Substitutions in a nanobody against a DUF739 family protein

The target is a DUF739 family protein from Bacillota, possibly a single domain of it.

Target sequence: MNYVYDYSRFRGDIKAKFKTECNFSRAMGFTSQNSLSDRFNGKVAWRQDEMKKACELLEQPLEMVKTYFFTYVVRK

Starting nanobody (numbered sequentially along the chain, like the target): QVQLVESGGGLVRPGGSLRLSCAASGSTFSDLSMGWYRQAPGKQRELVARILTDGSTIYADSVKGRFTISRDNAKNAVYLQMNSLKPEDTAVYYCNAKDLDAPIRDYWGQGTQVTVSS

Computed backbone of the complex, before any changes:
């Protein structure tokens, strides 16, 4: 069995604060339309500075890095 | 603890400009995410602008192109330059600081009144 990261809480908080993932991607400073989706799909790893900025944008404590980026589920 | 004191509010005619200042006391200013919020009578407090610890800025759609947030870490200060003011900008403006490296703490100033009227 493989483990993948579960971003459900992070994506929910993005929608609550920024309304769309496109708005959040722009606020992160991502320039490619695939930048955010590639990170959610596991094609691109999140950098530590990106995790910090994401928490800052969502007005959440840095402790939320664990919940947002290091929650995993079993992949079939 | 962080204390925040706003200044620079006042009465101005439509199309005028004001510059708000927020002085912060505390040794960790560069680690704070800073922002300006406003509250008009009978309305909820709303975001106007934020400036993050890396210098990135966010603006409410209603103020984009007219307002500019900036920070001076050497002076422990954040500023809001407000140009092309409209009557709908009338509100109490609050400085906000968030400390993200500890249990989250919001710090708020007492607010400064901005009135845009002919």
């Amino acid at each position: 069995m493989n483990y993948v990261y579960d971003y459900s809480r992070f994506r929910g908080d993005i929608k609550a604060k920024f309304k769309t993932e496109c708005n959040f991607s722009r606020a992160m400073g991502f320039t490619s339309q695939n930048s955010l989706s590639d990170r959610f799909n596991g094609k691109v790893a999140w950098r530590q500075d990106e995790m910090k900025k994401a928490c800052e944008l969502l007005e959440q404590p840095l402790e939320m890095v664990k919940t947002y980026f290091f929650t995993y589920v079993v992949r079939k | 603890q962080v204390q925040l004191v706003e200044s620079g509010g006042g009465l101005v005619r439509p199309g005028g400009s004001l510059r708000l200042s927020c002085a912060a006391s505390g040794s960790t200013f560069s680690d704070l995410s800073m922002g300006w919020y406003r509250q008009a009578p009978g309305k909820q407090r709303e975001l106007v602008a934020r400036i993050l610890t890396d210098g990135s800025t966010i603006y409410a759609d209603s103020v984009k192109g007219r307002f500019t947030i900036s920070r001076d870490n050497a002076k422990n200060a954040v500023y809001l330059q407000m140009n092309s003011l409209k009557p709908e900008d009338t509100a109490v403006y609050y400085c906000n600081a968030k400390d993200l490296d500890a249990p989250i703490r919001d710090y708020w100033g007492q607010g400064t009144q901005v009135t845009v009227s002919s």

All structures and binding changes here are computed predictions, not measurements.

Trial 1. Under T53W and K98I, predicted binding to the target is worse. In the starting design, T53 in CDR2 hydrogen-bonds to and packs against target E56, while K98 in CDR3 lies against target E59. The substitutions remove a hydroxyl and a positive charge beside acidic residues, a plausible cost, but the variant has no reliable pose to confirm it.

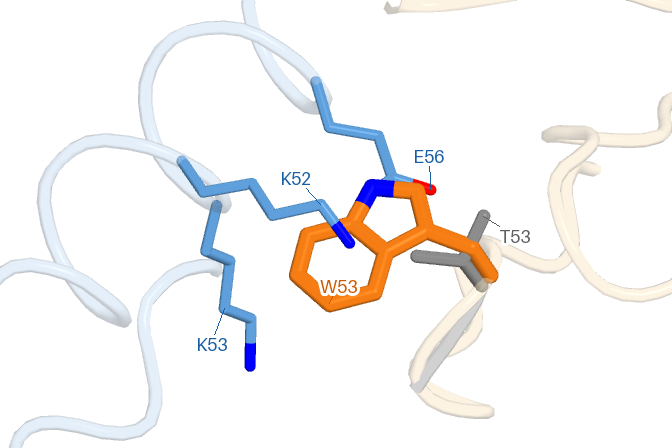
T53W overlaid on the earlier pose near target K52, K53 and E56, with the old side chain gray, the new one orange and target residues blue. The close-ups each come from a single predicted structure, whose polar contacts are dashed; the text counts only contacts that most of the models share.

Trial 2. T53N with I104L seems to diminish predicted affinity. Binder I104 in CDR3 rests on Q60 and P61 of a target loop. Asparagine stays polar and leucine stays hydrophobic, but both give up beta branching, so shape may matter. The variant's placement is too uncertain to say.

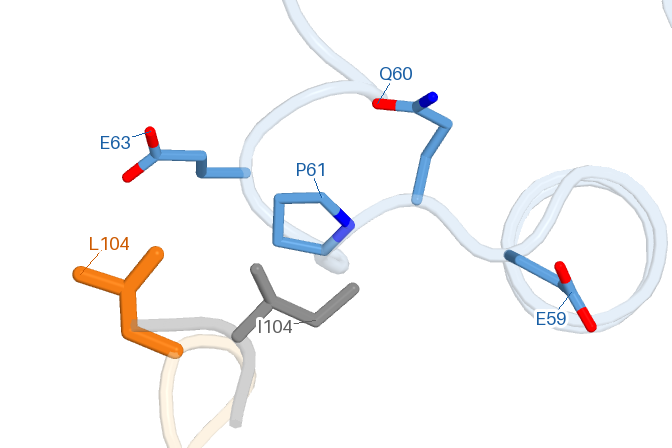
I104L with target E59, Q60, P61 and E63.

Trial 3. R50K and D54N — predicted call: worse. In CDR2, R50 packs against target E59 and D54 forms a salt bridge with target K53. Asparagine cannot supply that negative charge, and lysine lacks arginine's broad guanidinium group. Without a dependable pose, either loss remains a candidate.

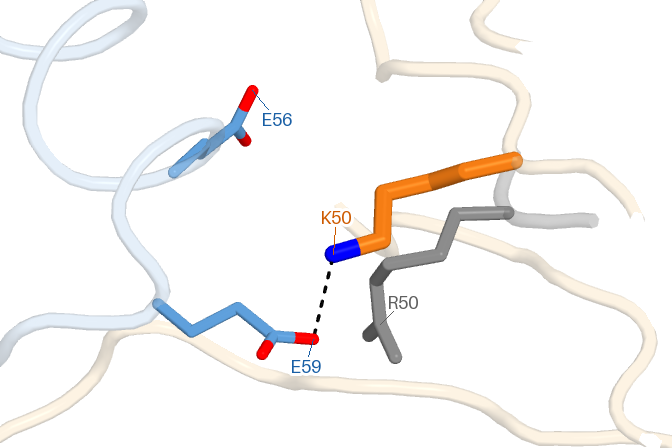
R50K with target E56 and E59.

Trial 4. If this binder is edited by S56V and L100I, it is expected to bind less strongly. Binder S56 in CDR2 hydrogen-bonds to target K53, which a valine side chain cannot do. Binder L100 in CDR3 packs on target E56 and pairs backbone to backbone with target L62, an arrangement isoleucine might disturb. The new contacts are unresolved.

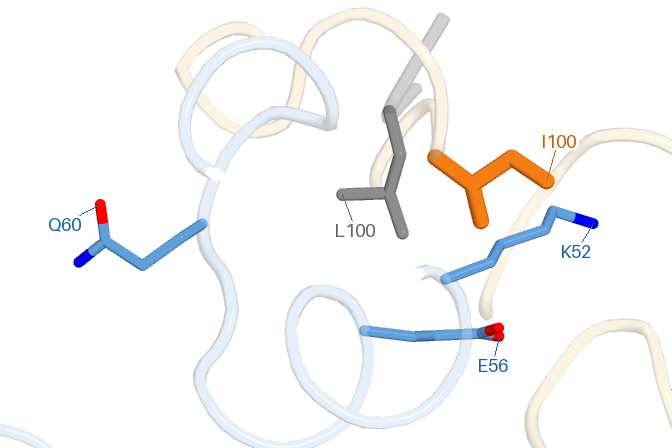
L100I overlaid on the earlier pose near target K52, E56 and Q60.

Trial 5. If the binder takes on K98R, its predicted engagement with the target is impaired. The positive charge beside target E59 is conserved, yet no convincing pose emerges. This suggests the CDR3 site needs lysine's slimmer shape as well as its charge.

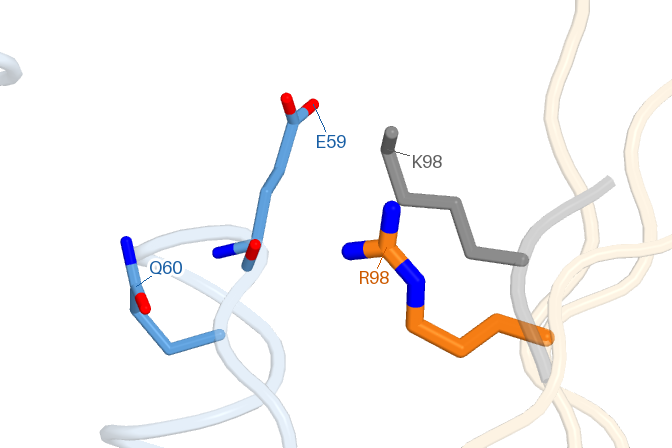
K98R with target E59 and Q60.

Trial 6. Flag on S33G: predicted affinity gain. This CDR1 position only grazes target E56, before and after. The changes lie elsewhere: binder R50 gains hydrogen bonds to the backbone of target E56 and L57, while binder L100 loses its backbone bond to target L62. Removing the side chain may let R50 settle against the target helix. S33G enters the working design.

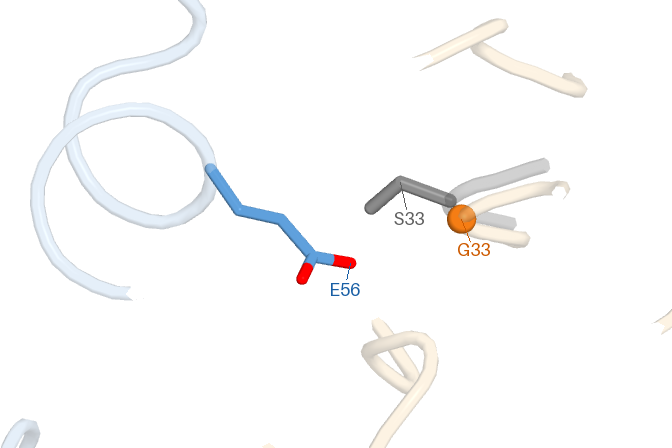
S33G with target E56.

Trial 7. Under G33S and R50L, predicted binding is much worse. The first substitution undoes the previous gain. The second removes an arginine that now both bonds to the target backbone and forms a salt bridge with target E59, and leucine can do neither. That probably deepens the loss, although the variant cannot be placed with confidence.

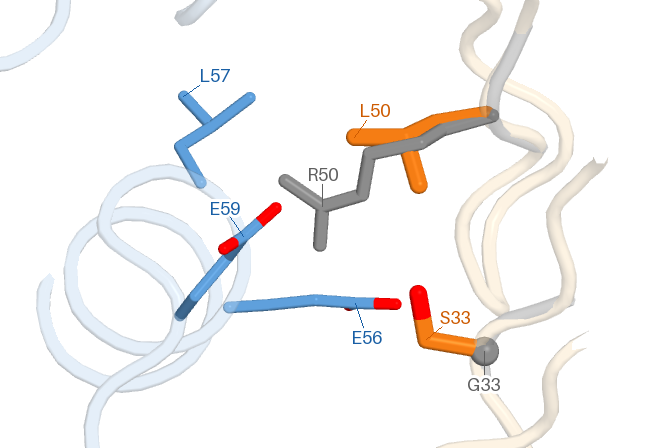
R50L and G33S overlaid on the earlier pose near target E56, L57 and E59.

Trial 8. D54T with S56T seems to weaken binding in the model. Binder T56 keeps the hydrogen bond to target K53 and adds packing, but binder T54 only brushes that lysine, where aspartate packed and formed a salt bridge. The lost charge pair is the likelier cause.

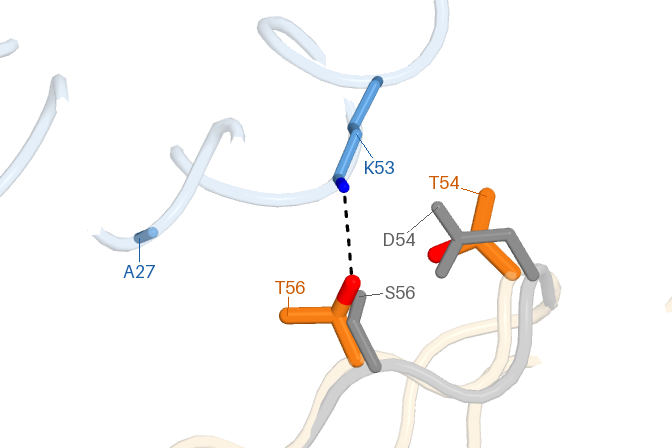
S56T and D54T with target A27 and K53.

Trial 9. S56E and A102W — predicted call: much worse. Glutamate replaces the small hydroxyl that bonds to target K53, and tryptophan replaces a CDR3 alanine with no lasting target contact. Both add bulk, but no trustworthy pose shows whether either causes crowding.

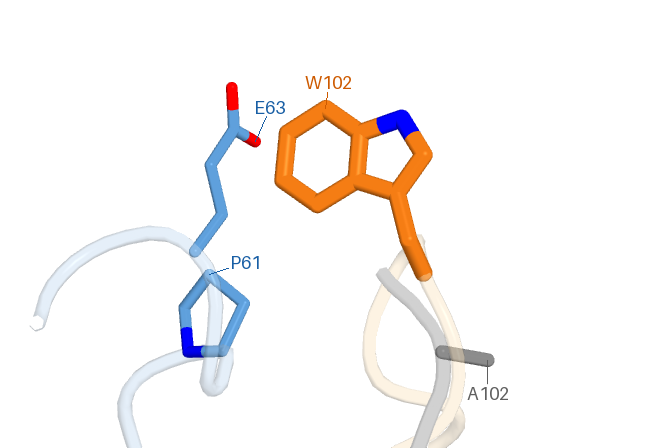
A102W with target P61 and E63.

Trial 10. If this binder is edited by I58L and D101V, it is expected to bind more strongly. In CDR2, L58 keeps isoleucine's contact with target L57 and also reaches target A27. In CDR3, position 101 shifts from grazing target L62 to grazing P61. Binder T53 gains a hydrogen bond to target K52, and binder A102 and I104 gain packing on target P61 and E59, respectively. Better hydrophobic fit and removal of a negative charge near an acidic stretch could both contribute. Both substitutions join the working design.

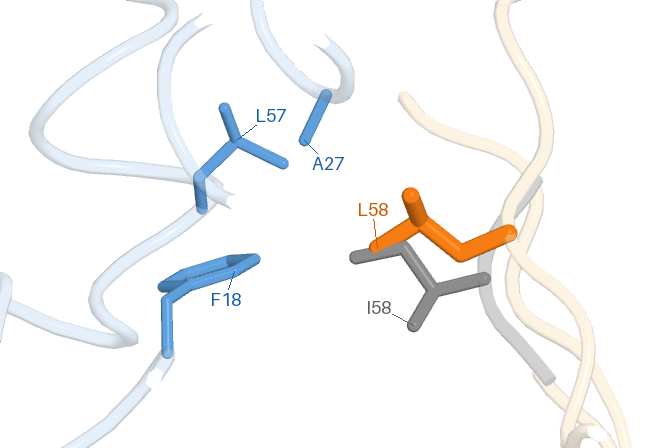
I58L with target F18, A27 and L57.

Trial 11. If the binder takes on R105K and D106Q, its predicted engagement is enhanced. Neither CDR3 position holds a stable target contact before or after, but binder K98 gains a salt bridge with target E59. The effect is presumably indirect, perhaps because removing D106 frees K98 from a competing charge. Both are carried forward.

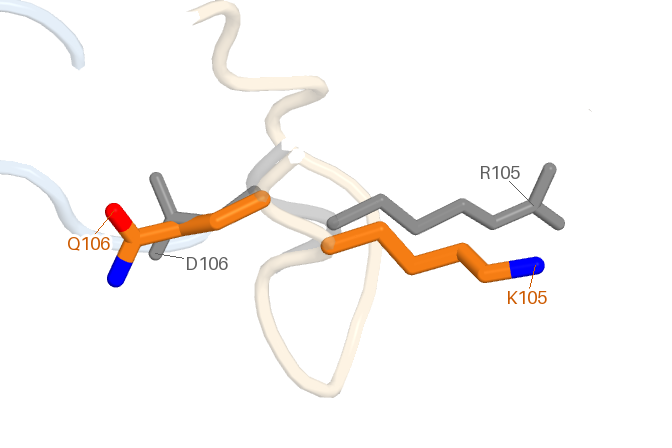
R105K and D106Q, with no target residue close enough to draw.

Trial 12. Flag on T53S and A102N: large predicted affinity loss. Serine still hydrogen-bonds to target E56 but loses threonine's packing there and its bond to target K52. Binder A102 has been sitting against target P61 and E63, whereas asparagine only skims P61. CDR3 contacts also shift: the backbone bond to target L62, present again in the working design, passes from L100 to V101, and P103 gains contact with target Q60 as I104 loses it. Either substitution could contribute to the drop.

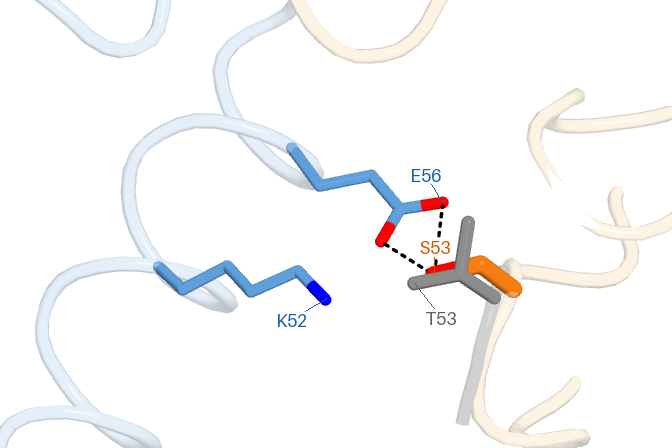
T53S with target K52 and E56.

Trial 13. Under T53S and I104S, predicted binding is worse. Binder S53 again lacks the bond to target K52 and the packing on E56, suggesting that threonine's methyl group helps seat its hydroxyl. Binder S104 keeps only target P61, where isoleucine spanned E59, Q60 and P61, and binder A102 loses target E63. Both smaller side chains cover less surface, and their costs cannot be separated.

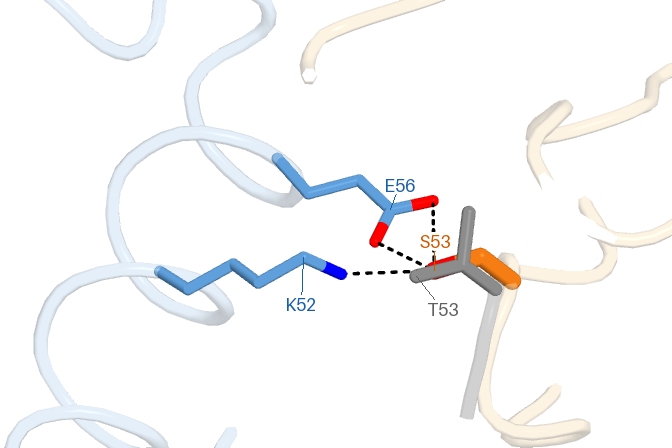
T53S with target K52 and E56.

Trial 14. V101Y with I104S seems to diminish predicted affinity. Binder Y101 packs on target L62, but S104 has no persistent contact. Binder P103 moves onto target Q60 and P61, and L58 reaches target F18. These gains apparently fail to offset the lost isoleucine packing and the broken links from binder T53, L100 and A102 to target K52, L62 and E63, respectively.

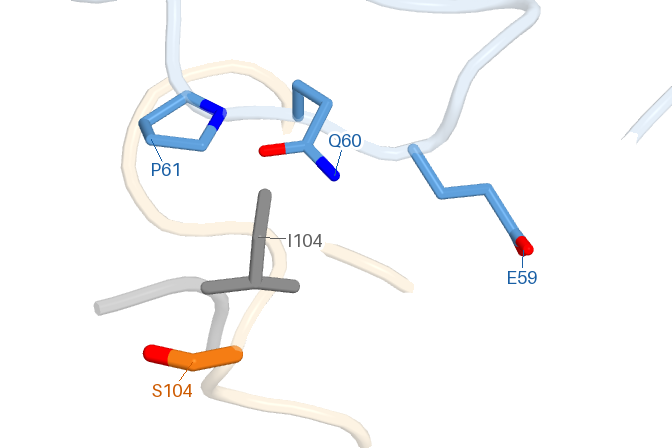
I104S with target E59, Q60 and P61.

Trial 15. G33H — predicted call: worse. Histidine in CDR1 hydrogen-bonds to and packs against target E56, which glycine hardly reaches, and binder L58 and L100 also gain packing. However, binder D54 loses packing on target K53 and A102 loses target E63. A side chain here may nudge the binder out of a better overall fit, even while making sensible contacts itself.

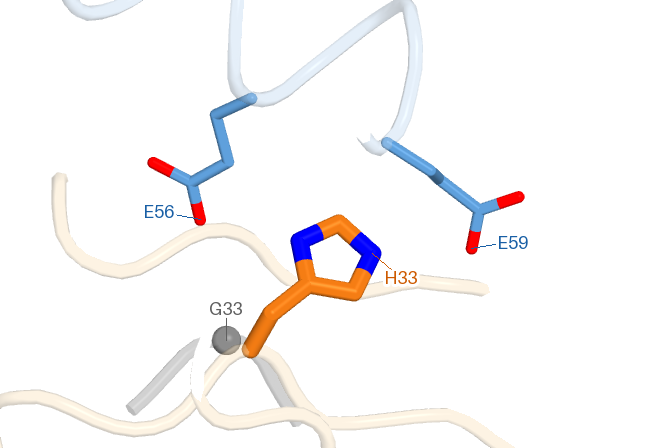
G33H with target E56 and E59.

Trial 16. If this binder is edited by D54Y and S56A, it is expected to bind far less strongly. Together they remove the carboxylate and the serine hydroxyl that hold target K53. No credible pose results, so that explanation rests on the old contacts alone.

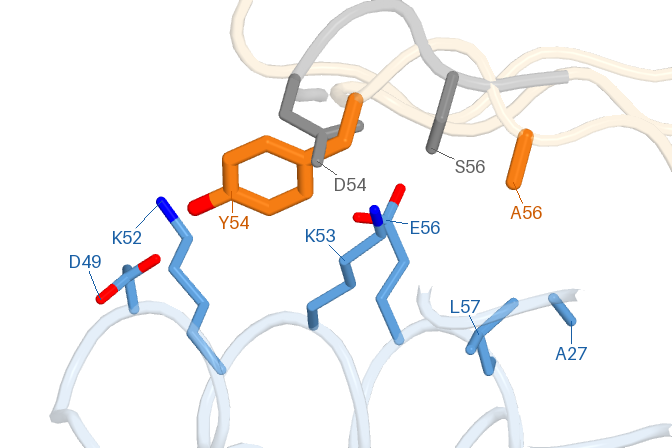
D54Y and S56A with target A27, D49, K52, K53, E56 and L57.

Trial 17. If the binder takes on S56E alone, its predicted engagement is severely impaired. The new glutamate packs on target K53 and forms a salt bridge in place of serine's hydrogen bond. Meanwhile, binder T53 loses its bond to target K52 and I104 loses target P61. The longer side chain may displace both loops, making a locally attractive charge pair costly overall.

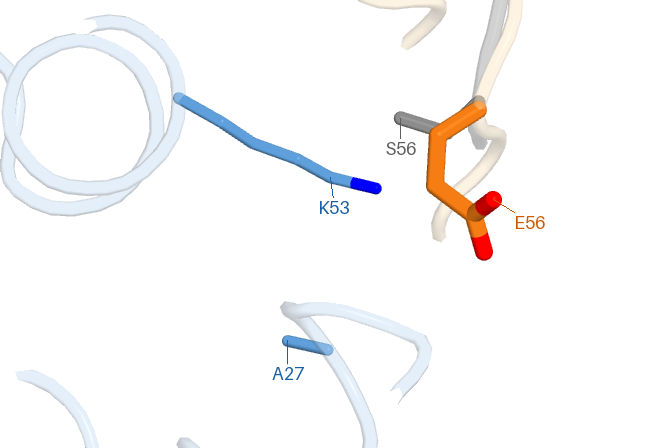
S56E with target A27 and K53.

Trial 18. Flag on V101F: predicted affinity loss. Valine only grazes target P61, while phenylalanine packs on target K52 and L62, and binder L100 gains packing on target K52 and C55. As in the tyrosine variant, the T53 bond to target K52, the L100 backbone bond to target L62 and the A102 contact with target E63 disappear. An aromatic ring here appears to reposition CDR3 at the expense of better contacts.

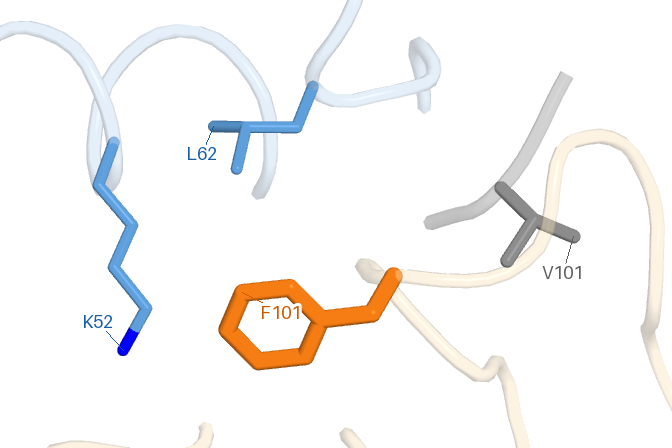
V101F near target K52 and L62, with the old binder overlaid on the new pose.

Trial 19. Under G33R, predicted binding is much worse. Arginine forms a salt bridge with target E59, but binder R50 loses its bonds to the backbone of target E56 and L57, and K98 loses packing on E59. The newcomer may compete with residues already serving that glutamate. Serine, histidine and arginine all trail glycine here, consistent with a need for open space.

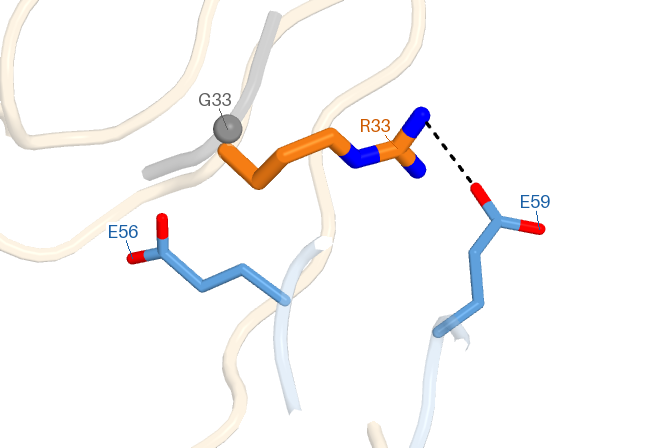
G33R with target E56 and E59.

The best design overall is the working design from trial 11, carrying S33G, I58L, D101V, R105K and D106Q. It is predicted to bind far better than the start, with moderate confidence in the modelled interface.

Final sequence: QVQLVESGGGLVRPGGSLRLSCAASGSTFSDLGMGWYRQAPGKQRELVARILTDGSTLYADSVKGRFTISRDNAKNAVYLQMNSLKPEDTAVYYCNAKDLVAPIKQYWGQGTQVTVSS

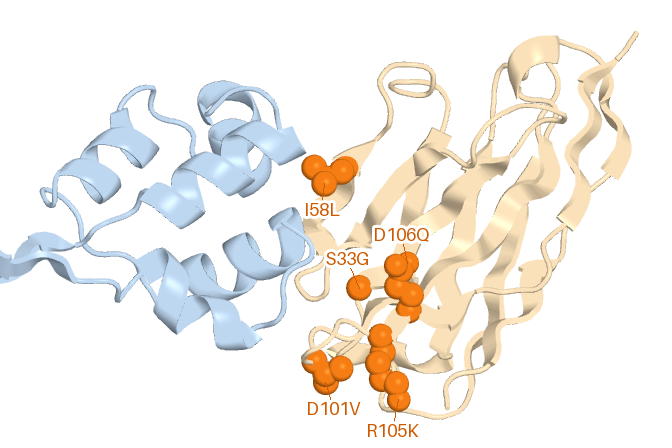
The final complex, with the target pale blue, the binder pale orange and side chains that differ from the start as orange spheres.

The predictions favor a binder whose CDR2 lies along the target helix bearing K52, K53, E56 and L57, while CDR3 covers the adjoining stretch from E59 to E63. On the polar side, they favor binder R50 and K98 at target E59, with R50 also bonding to the helix backbone. Binder T53 bridges target K52 and E56, and the acidic D54 and small hydroxyl of S56 hold target K53. Several of these preferences rest on paired substitutions and are therefore less certain.

For packing, they favor aliphatic side chains: binder L52 along the helix, L58 on target A27 and L57, L100 on target E56 with its backbone bonded to L62, and A102 and I104 around target P61. Glycine is preferred at binder position 33, and V101, K105 and Q106 belong to favorable pairs despite making little or no contact.

The predictions argue against a side chain at binder position 33, glutamate at 56, arginine at 98 and aromatic rings at 101, and more tentatively against shrinking T53 or I104 or neutralizing R50 or D54. An added salt bridge or packing contact tends to be a poor trade when it disturbs the contacts already in place.